# Editing a minibinder against a Rieske (2Fe-2S) protein

The target is a Rieske (2Fe-2S) protein from an Actinomycetota bacterium.

Target sequence: MPTHRVPGFTAPAPGDLTTVDVAGRKLAVTVEDGQAYAFDDACTHMRCSLSGGEVEDGAVICPCHFAAFDLATGAVRSGPAEEPLRCYRAQLADGTLVLEVPE

Starting binder sequence: GEFSEEELREIFEQILREFAEENRDWILSLDPEDEDDEIEAAKRFTKFLMKKAKERIGESKEDRNVIIKINQERFGGGNTIEILKEELRQ

Predicted complex (target, then binder):
């Protein structure tokens, strides 16, 4: 799995998300308790942008209909989404976001 | 919470009417067959809903969660533009 580096990464405020474009993919990124989480930005329900939503209780919540996905696994916690979210290994190292994203 | 489910459904319908009237021209410009238009309509309505609901029901998480559930029931099938346009016909 190729490693991609995003230097000068500014973590969003707690509970918020931001986006990065890596390997032709638009990913949403959040940081909770010092741990970065990255996943596809498009909600599996209707492709709404998850980066426009929020993080609560270890889940990302879609802004269109409040579908909720576990940050660590992408598992659906609450519909209307039925398919899990694809998650990518993410780490913060000295202000650099390090992602493992397939080409 | 402070509100019954029936009161929250009435509040939801009042907010729906308000959104439709405040955004009449924009809603009429939307194409129900355009997925991007449907996504934007759902996003805008939900944002408006949660703001207006908070003004009317306050900070109760229980009441907020009922409003969210009503929104999912009504709009989770991806029919936001059709419902908004129908509201304008009333």
């Amino acid at each position: 799995m190729p490693t991609h580096r995003v230097p000068g990464f500014t973590a969003p405020a707690p509970g918020d998300l931001t986006t990065v474009d890596v390997a032709g993919r638009k990913l949403a990124v959040t940081v909770e308790d010092g741990q970065a989480y990255a996943f596809d930005d498009a909600c599996t329900h209707m492709r709404c942008s998850l980066s426009g939503g929020e993080v609560e209780d270890g889940a990302v919540i879609c802004p269109c209909h409040f579908a909720a996905f576990d940050l660590a696994t992408g598992a659906v916690r609450s519909g209307p989404a039925e398919e899990p979210l694809r998650c990518y290994r993410a780490q913060l190292a000295d202000g650099t976001l390090v992602l493992e994203v397939p080409e | 919470g402070e509100f019954s489910e029936e009161e929250l459904r009435e509040i939801f319908e009042q907010i729906l009417r308000e959104f439709a009237e405040e955004n009449r021209d924009w809603i009429l410009s939307l194409d129900p067959e355009d997925e991007d238009d449907e996504i934007e309509a759902a996003k805008r309505f939900t944002k408006f809903l949660m703001k207006k609901a908070k003004e009317r029901i306050g900070e109760s998480k229980e009441d907020r969660n009922v409003i969210i559930k009503i929104n999912q029931e009504r709009f989770g099938g991806g029919n936001t533009i059709e419902i908004l346009k129908e509201e304008l016909r009333q």

All structures and binding outcomes here come from computation, and none has been measured.

## K61A and G78S

The first candidate edits the starting design, our initial reference. Binder K61, in helix 3, has no lasting contact with the target, while loop residue G78 grazes target M46. For the binder carrying K61A and G78S, predicted association is disfavored relative to the reference.

A61 also makes no lasting contact and S78 still only brushes M46, so the contacts do not explain the loss. Neither edit is kept.

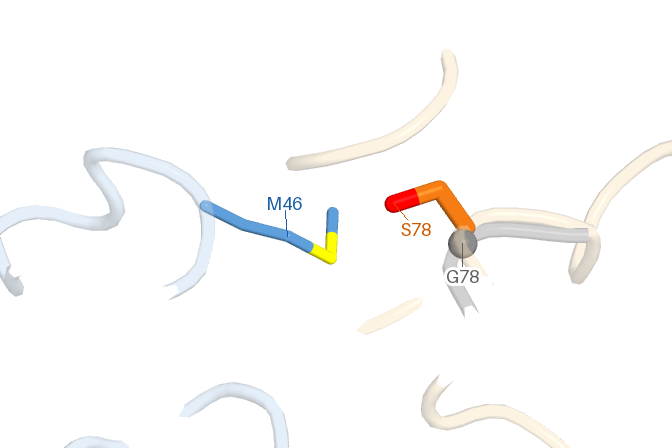
G78S is shown beside target M46, with the old side chain in gray, the new one in orange and the target in blue. Throughout, dashed lines are the polar contacts of just the one model drawn; the text follows the consensus of the predictions, so the two can differ.

## K61R and F75V

Binder K61 now becomes arginine, and valine replaces F75, a helix 3 residue whose backbone hydrogen-bonds to target H65. With both edits in place, the target is predicted to be engaged less well than by the reference.

R61 finds no regular partner, and V75 preserves the backbone bond. Valine may cover the histidine less well than phenylalanine, though the effects of the edits cannot be separated. Both are dropped.

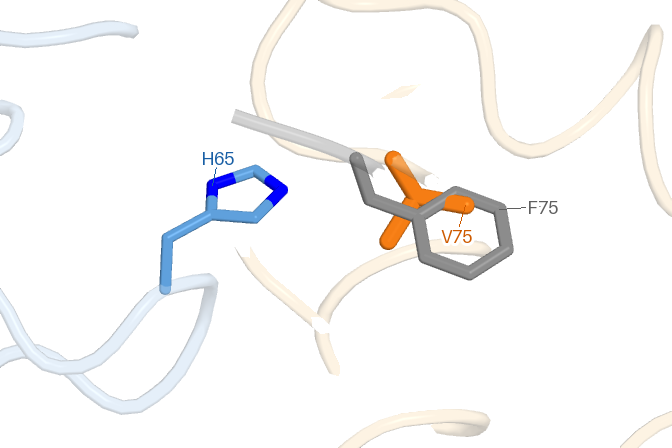
F75V is shown with target H65.

## I39L and A42Y

In binder helix 2, I39 rests against target R47 and C48, and A42 against target C64. Once these become leucine and tyrosine, binding is expected to fall far below that of the reference.

The candidate cannot be placed reliably on the target and is discarded. A tyrosine may be too large for the space alanine occupies, although the altered branching at 39 could contribute.

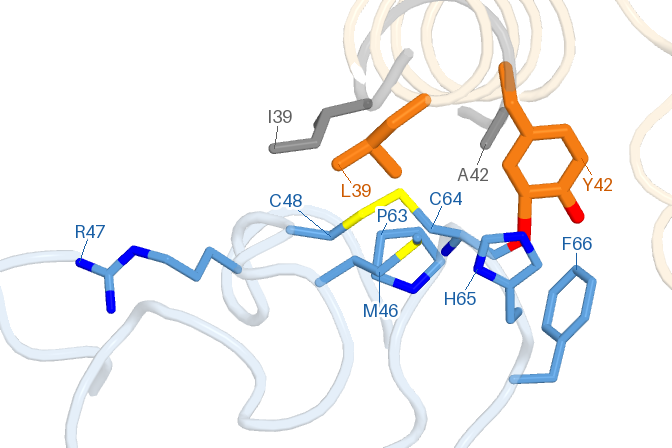
I39L and A42Y are shown with target M46 to C48 and P63 to F66.

## A42Y and T46W

A42Y, facing target C64, is now paired with T46W. Binder T46 hydrogen-bonds to the backbone of C64 and lies against both that residue and target F66. For this candidate, predicted association is strongly disfavored relative to the reference.

No dependable binding arrangement emerges. Tryptophan lacks the threonine hydroxyl, and large rings on successive turns probably keep helix 2 from approaching the target. The reference stands.

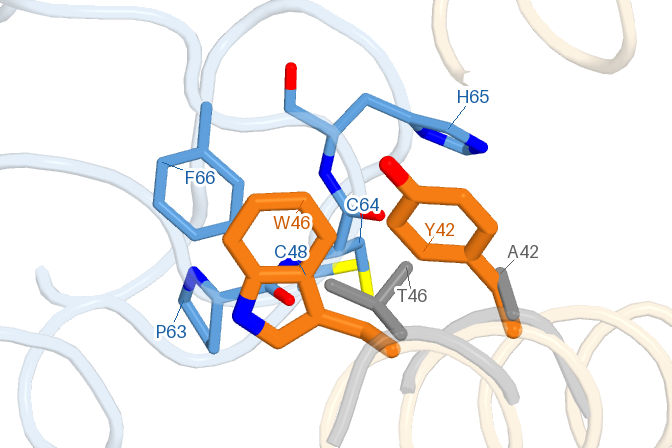
T46W and A42Y are laid onto the earlier design's pose, beside target C48 and P63 to F66.

## Q72H

Binder Q72, in helix 3, hydrogen-bonds to the backbone of target H65 and leans on H65 and P80. With Q72H in place, modelled engagement of the target is far worse than for the reference.

H72 lies against target G79 and P80 without the backbone bond, while binder K43 picks up target C64. The shorter, stiffer histidine probably cannot put a hydrogen-bonding group where glutamine does. Glutamine stays.

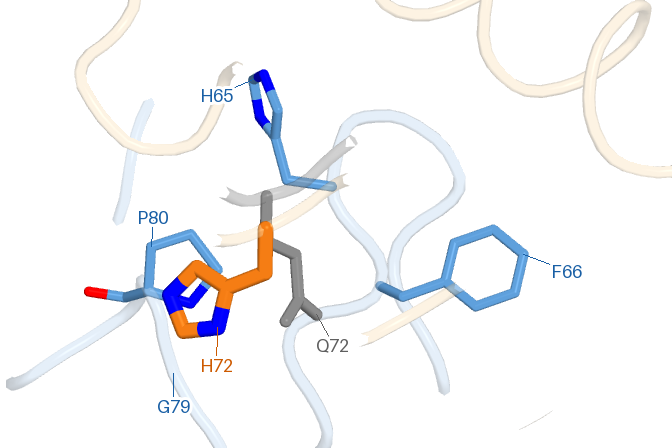
Q72H is shown with target H65, F66, G79 and P80.

## N71L

The adjacent binder residue, N71, only skims target C64 and H65. Once leucine takes its place, binding is expected to increase relative to the reference.

L71 settles against target F66. A nonpolar side chain likely suits this aromatic ring better than an amide does, adding to the cover from binder M50 and I68. This candidate becomes the reference.

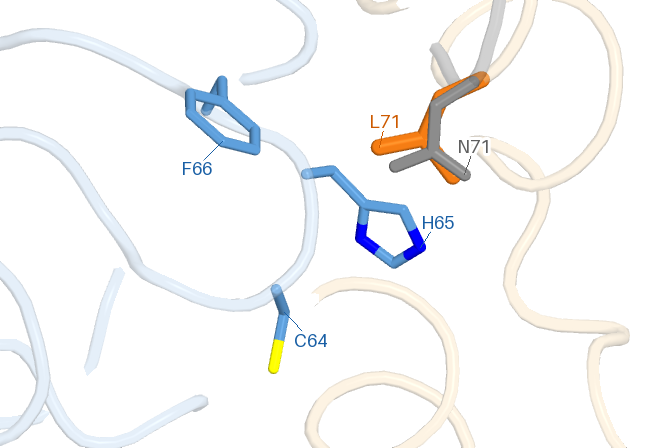
N71L is shown with target C64, H65 and F66.

## T80D and L84F

In binder helix 4, T80 makes glancing contact with target H65, and L84 has no persistent target partner. For the binder carrying T80D and L84F, predicted association is favored over the reference.

D80 hydrogen-bonds to H65, while F84 stays off the interface. Elsewhere, binder E35, K43 and L71 gain packing against target R47, C64 and H65 respectively, and the backbone bond from binder F75 to H65 disappears. A carboxylate is a good acceptor for a histidine NH, which could explain the gain, but neither edit is tested alone. Both are carried forward.

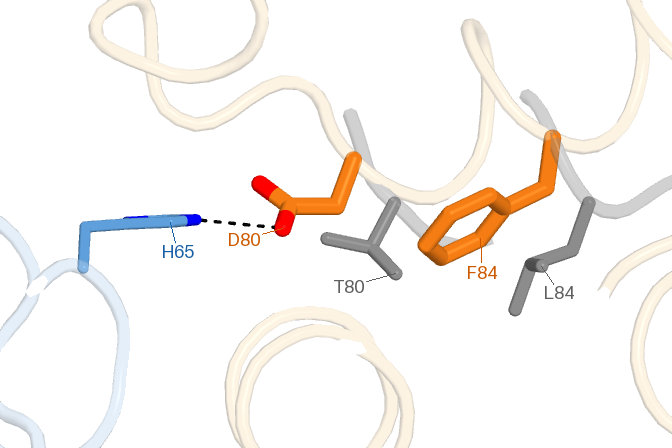
T80D and L84F are shown with target H65.

## Q72Y and G78T

In this reference, binder Q72 hydrogen-bonds to the target backbone at H65, F66 and G79 and rests on P80. Binder G78 brushes target H45 and M46. With Q72Y and G78T in place, the target is predicted to be engaged much less well than by the reference.

Y72 touches G79 and P80 but makes none of those bonds, and T78 has no lasting contact. Binder L71 loses target F66, although binder R64 gains a salt bridge to target E56. As with histidine, a ring at 72 seems unable to satisfy the target backbone, though T78 may share the blame. Neither edit is kept.

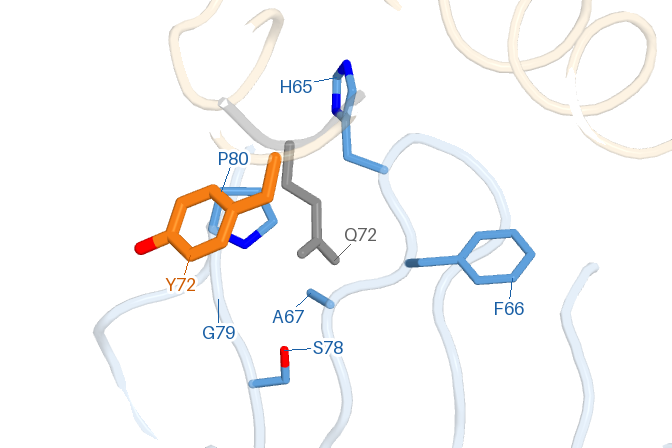
Q72Y is shown with target H65 to A67 and S78 to P80.

## Q14E and D80I

Binder Q14, in helix 1, has no regular target contact, whereas D80 hydrogen-bonds to target H65. Once Q14E and D80I are introduced, binding is expected to drop sharply relative to the reference.

The resulting placement is too uncertain to interpret. Isoleucine's side chain cannot accept a hydrogen bond, which is a plausible cause, but the added charge at 14 cannot be excluded. The reference is unchanged.

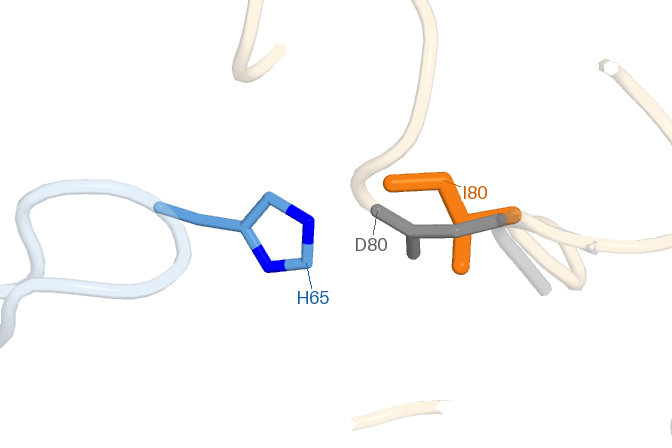
D80I is laid onto the earlier design's pose, beside target H65.

## E35D and K43W

Along binder helix 2, E35 lies against target R47 and forms a salt bridge with it, while K43 touches target C64. For the binder carrying E35D and K43W, predicted association is about on par with the reference.

The shorter D35 loses R47, and W43 rests on target P63. Binder I39 and A42 gain packing against target R47 and M46 respectively. Gains may offset losses, or neither edit may matter much. They are not adopted.

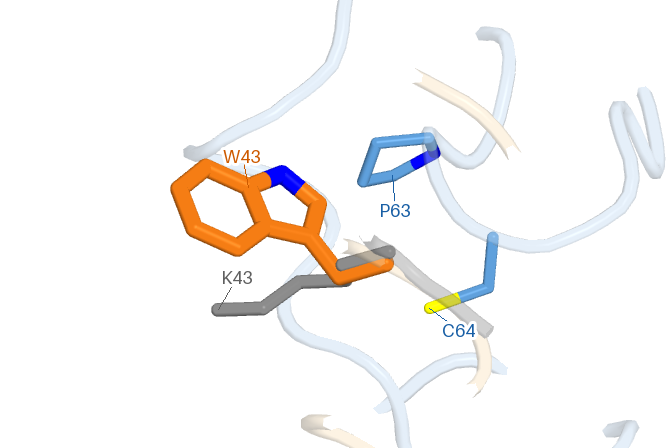
K43W is shown with target P63 and C64.

## E38Y

Binder E38, also in helix 2, scarcely reaches target M46 in the reference. With E38Y in place, modelled engagement of the target is worse.

Y38 does make fuller contact with M46, so the contacts alone do not account for the result. Glutamate may simply suit the helix or the surrounding solvent better, and it is retained.

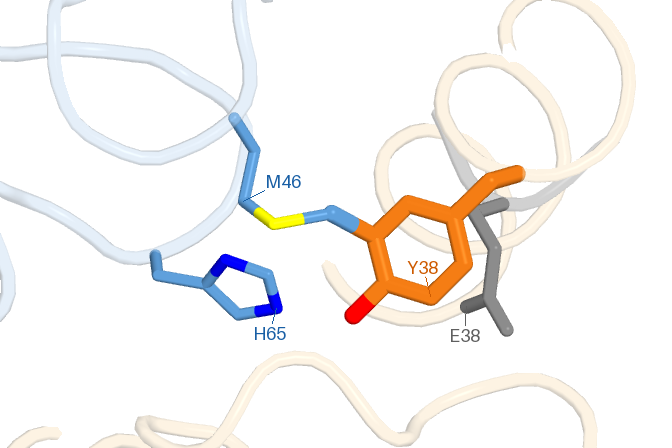
E38Y is shown with target M46 and H65.

## A42F and F75V

Binder A42 sits against target C64, and F75 against target H65. Once A42F and F75V are made, binding is expected to decrease greatly relative to the reference.

F42 reaches C64 and H65, and V75 still touches H65, but the interface rearranges. The hydrogen bond from binder T46 moves from the backbone of C64 to that of target P63. Binder E35 and L71 lose packing against target R47 and H65 respectively, and binder K61 forms salt bridges with target E56 and D57. Bulk at 42 probably shifts the binder, though F75V may also cost something. Both edits are dropped.

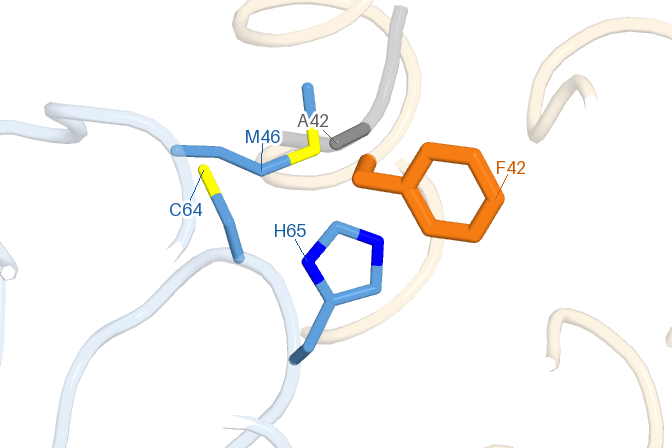
A42F is shown with target M46, C64 and H65.

## Q72K and G76Y

Binder Q72 bonds to the target backbone at H65, F66 and G79 and touches P80. In the loop after helix 3, the backbone of binder G76 hydrogen-bonds to target H45. For the binder carrying Q72K and G76Y, predicted association is favored over the reference.

K72 keeps the backbone bonds to F66 and G79, adds a hydrogen bond to target S78, and lies along F66, G79 and P80. Y76 preserves the H45 bond, rests on target P80 and E82, and hydrogen-bonds to E82. Binder A42 also gains target M46. Flexible lysine plausibly delivers its amine to backbone oxygens that rings cannot satisfy, although this pair does not isolate its contribution. Both edits enter the reference.

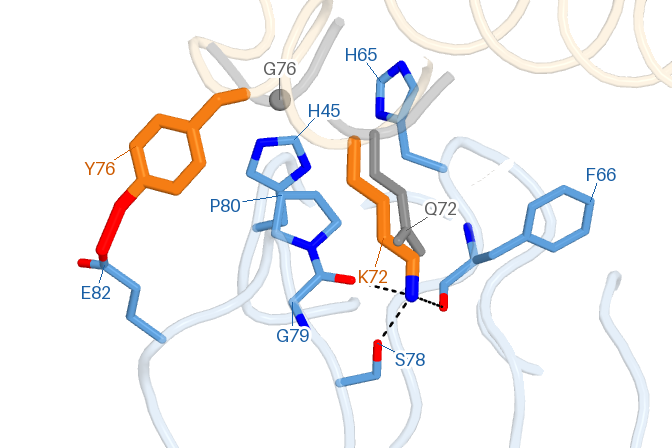
Q72K and G76Y are shown with target H45, H65, F66, S78 to P80 and E82.

## I39M and Y76S

Binder I39 contacts target R47 and C48, while Y76 meets target P80 and E82 through its side chain and H45 through its backbone. With I39M and Y76S in place, the target is predicted to be engaged less well than by the reference.

M39 keeps the same partners, S76 retains only the H45 bond, and binder E35 loses its packing against R47. Methionine may fit less snugly than branched isoleucine, but this candidate alone cannot assign the loss. It is set aside.

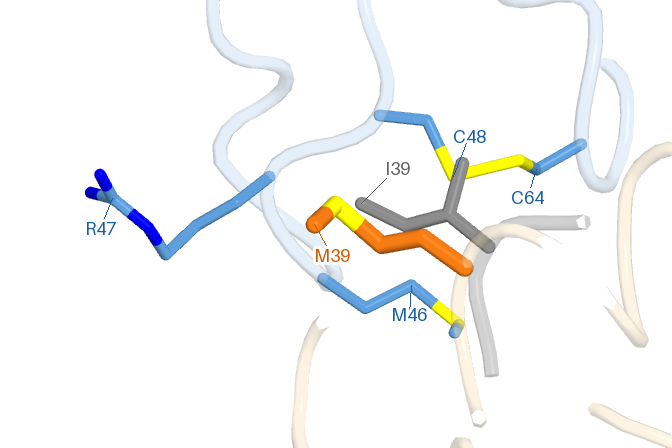
I39M is shown with target M46, R47, C48 and C64.

## Y76N

This edit replaces only the binder tyrosine that lies against target P80 and E82. Once asparagine occupies position 76, binding is expected to decrease relative to the reference.

N76 holds the backbone bond to target H45 and loses the side-chain contacts. Their loss need not be the cause, since asparagine's own conformational preferences could disturb the loop. Tyrosine stays.

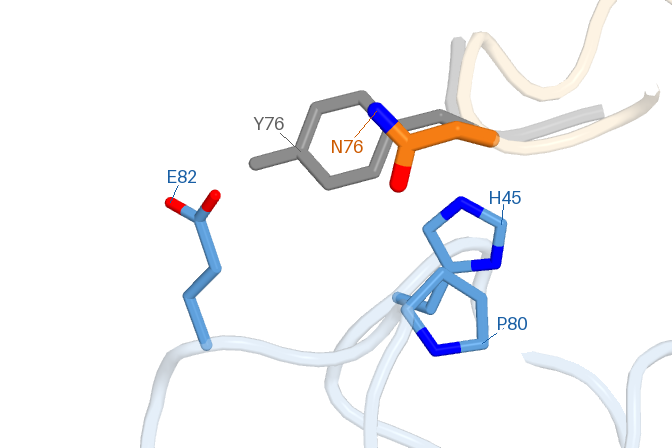
Y76N is shown with target H45, P80 and E82.

## K43V

In the current reference, binder K43 leans on target P63. For the binder carrying K43V, predicted association is roughly on par with the reference.

V43 only grazes target P63 and C64, and binder A42 loses its contact with target M46. These contacts appear to contribute little, consistent with the tolerated E35D and K43W pair. The edit is not carried forward.

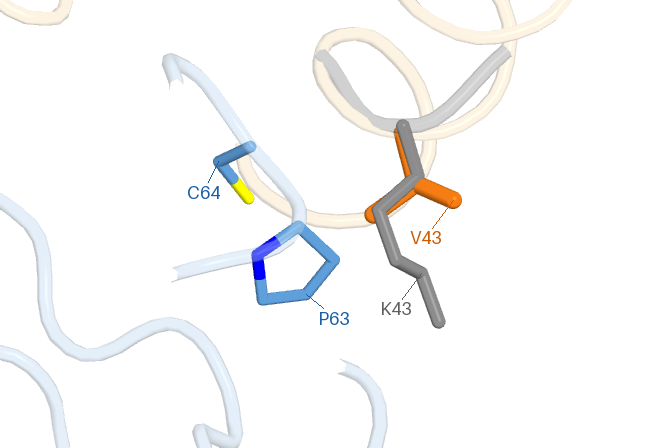
K43V is shown with target P63 and C64.

## L71N and D80T

These edits restore the starting residues at binder L71, which covers target H65 and F66, and D80, which hydrogen-bonds to H65. With both in place, modelled engagement is far poorer than for the reference.

N71 merely skims target C64, H65 and F66, and T80 brushes target M46 and H65. Binder K72 also loses its bond to the F66 backbone. The leucine and aspartate together probably hold this target loop against the binder, and the retained F84 does not make up for them. The reference stands.

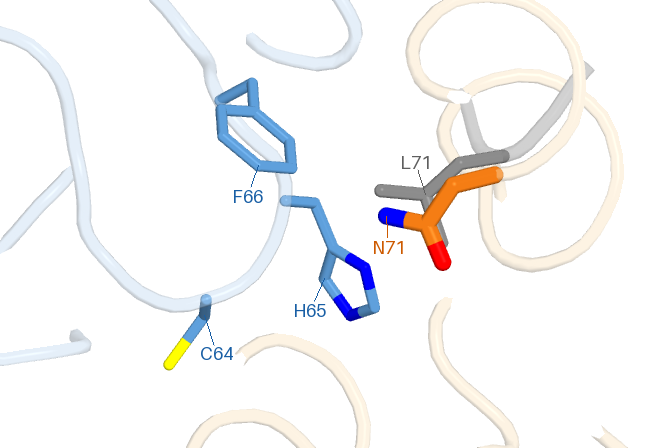
L71N is shown with target C64, H65 and F66.

## E38L and M50R

In binder helix 2, E38 lightly touches target M46 and M50 rests on target F66. Once E38L and M50R are introduced, binding is expected to decline relative to the reference.

L38 makes closer contact with M46 and R50 remains against F66, while binder A42 loses M46. A charge may suit the nonpolar patch around F66 poorly, or removing E38 may be costly, as it is with tyrosine. Neither edit is kept.

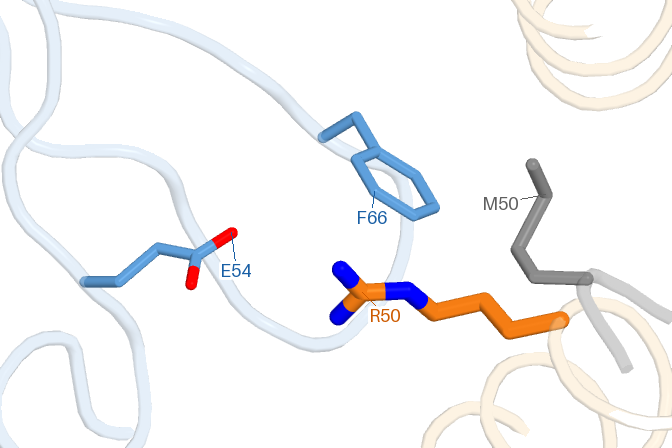
M50R is shown with target E54 and F66.

## Y76S

Serine alone now replaces binder Y76, whose ring meets target P80 and E82 and whose hydroxyl bonds to E82. For this candidate, predicted association is about level with the reference, which is retained.

S76 keeps just the backbone bond to target H45, as asparagine does, so the contacts do not explain why those variants differ. The tyrosine contacts seem dispensable. By inference, I39M is the likelier cause of the loss when paired with Y76S, and Q72K the likelier source of the gain when paired with G76Y.

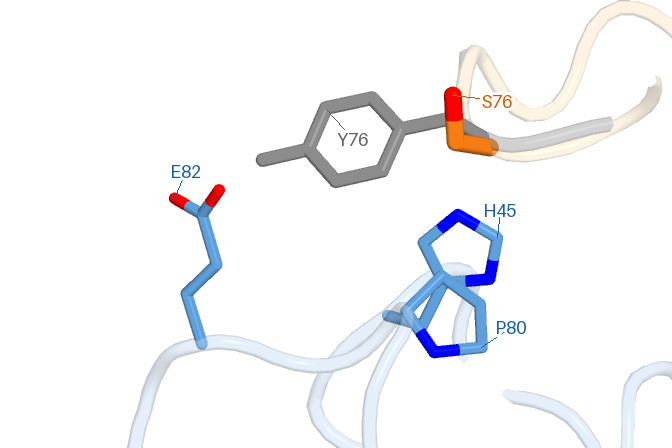
Y76S is shown with target H45, P80 and E82.

## The design carrying N71L, Q72K, G76Y, T80D and L84F

The best design overall is the reference established by Q72K and G76Y. It is predicted to bind far better than the starting design, and its interface is modelled with confidence.

Final binder sequence: GEFSEEELREIFEQILREFAEENRDWILSLDPEDEDDEIEAAKRFTKFLMKKAKERIGESKEDRNVIIKILKERFYGGNDIEIFKEELRQ

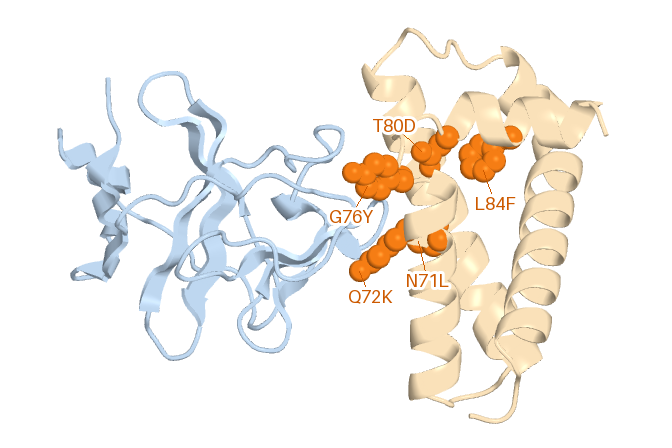
The whole final complex is shown with the target in pale blue, the binder in pale orange and the side chains that differ from the start as orange spheres.

## What this target wants from a binder

The predictions favor a binder that closely surrounds target C64, H65 and F66. Binder position 72 does best with a long, flexible hydrogen-bond donor that reaches the target backbone around F66 and G79, with lysine in the best design. Leucine at 71 supplies nonpolar cover for H65 and F66, alongside binder M50, I68 and F75, and aspartate at 80 gives H65 a polar partner.

On binder helix 2, the favored arrangement keeps a small alanine at 42, a threonine at 46 bonded to the target C64 backbone, and isoleucine at 39 against target R47 and C48, although the evidence for these comes from paired edits. Binder position 43 is tolerant. Position 76 bonds to target H45 through its backbone and accepts tyrosine or serine better than asparagine.

The predictions argue against aromatic rings at binder positions 42, 46 and 72, and against giving up L71 and D80 together. Candidates that replace E38 with a more hydrophobic residue, put arginine at 50 or shrink F75 to valine also fare worse. Extra contact with target M46, or salt bridges to target E56 and D57, appear not to compensate for a disturbed fit around H65 and F66.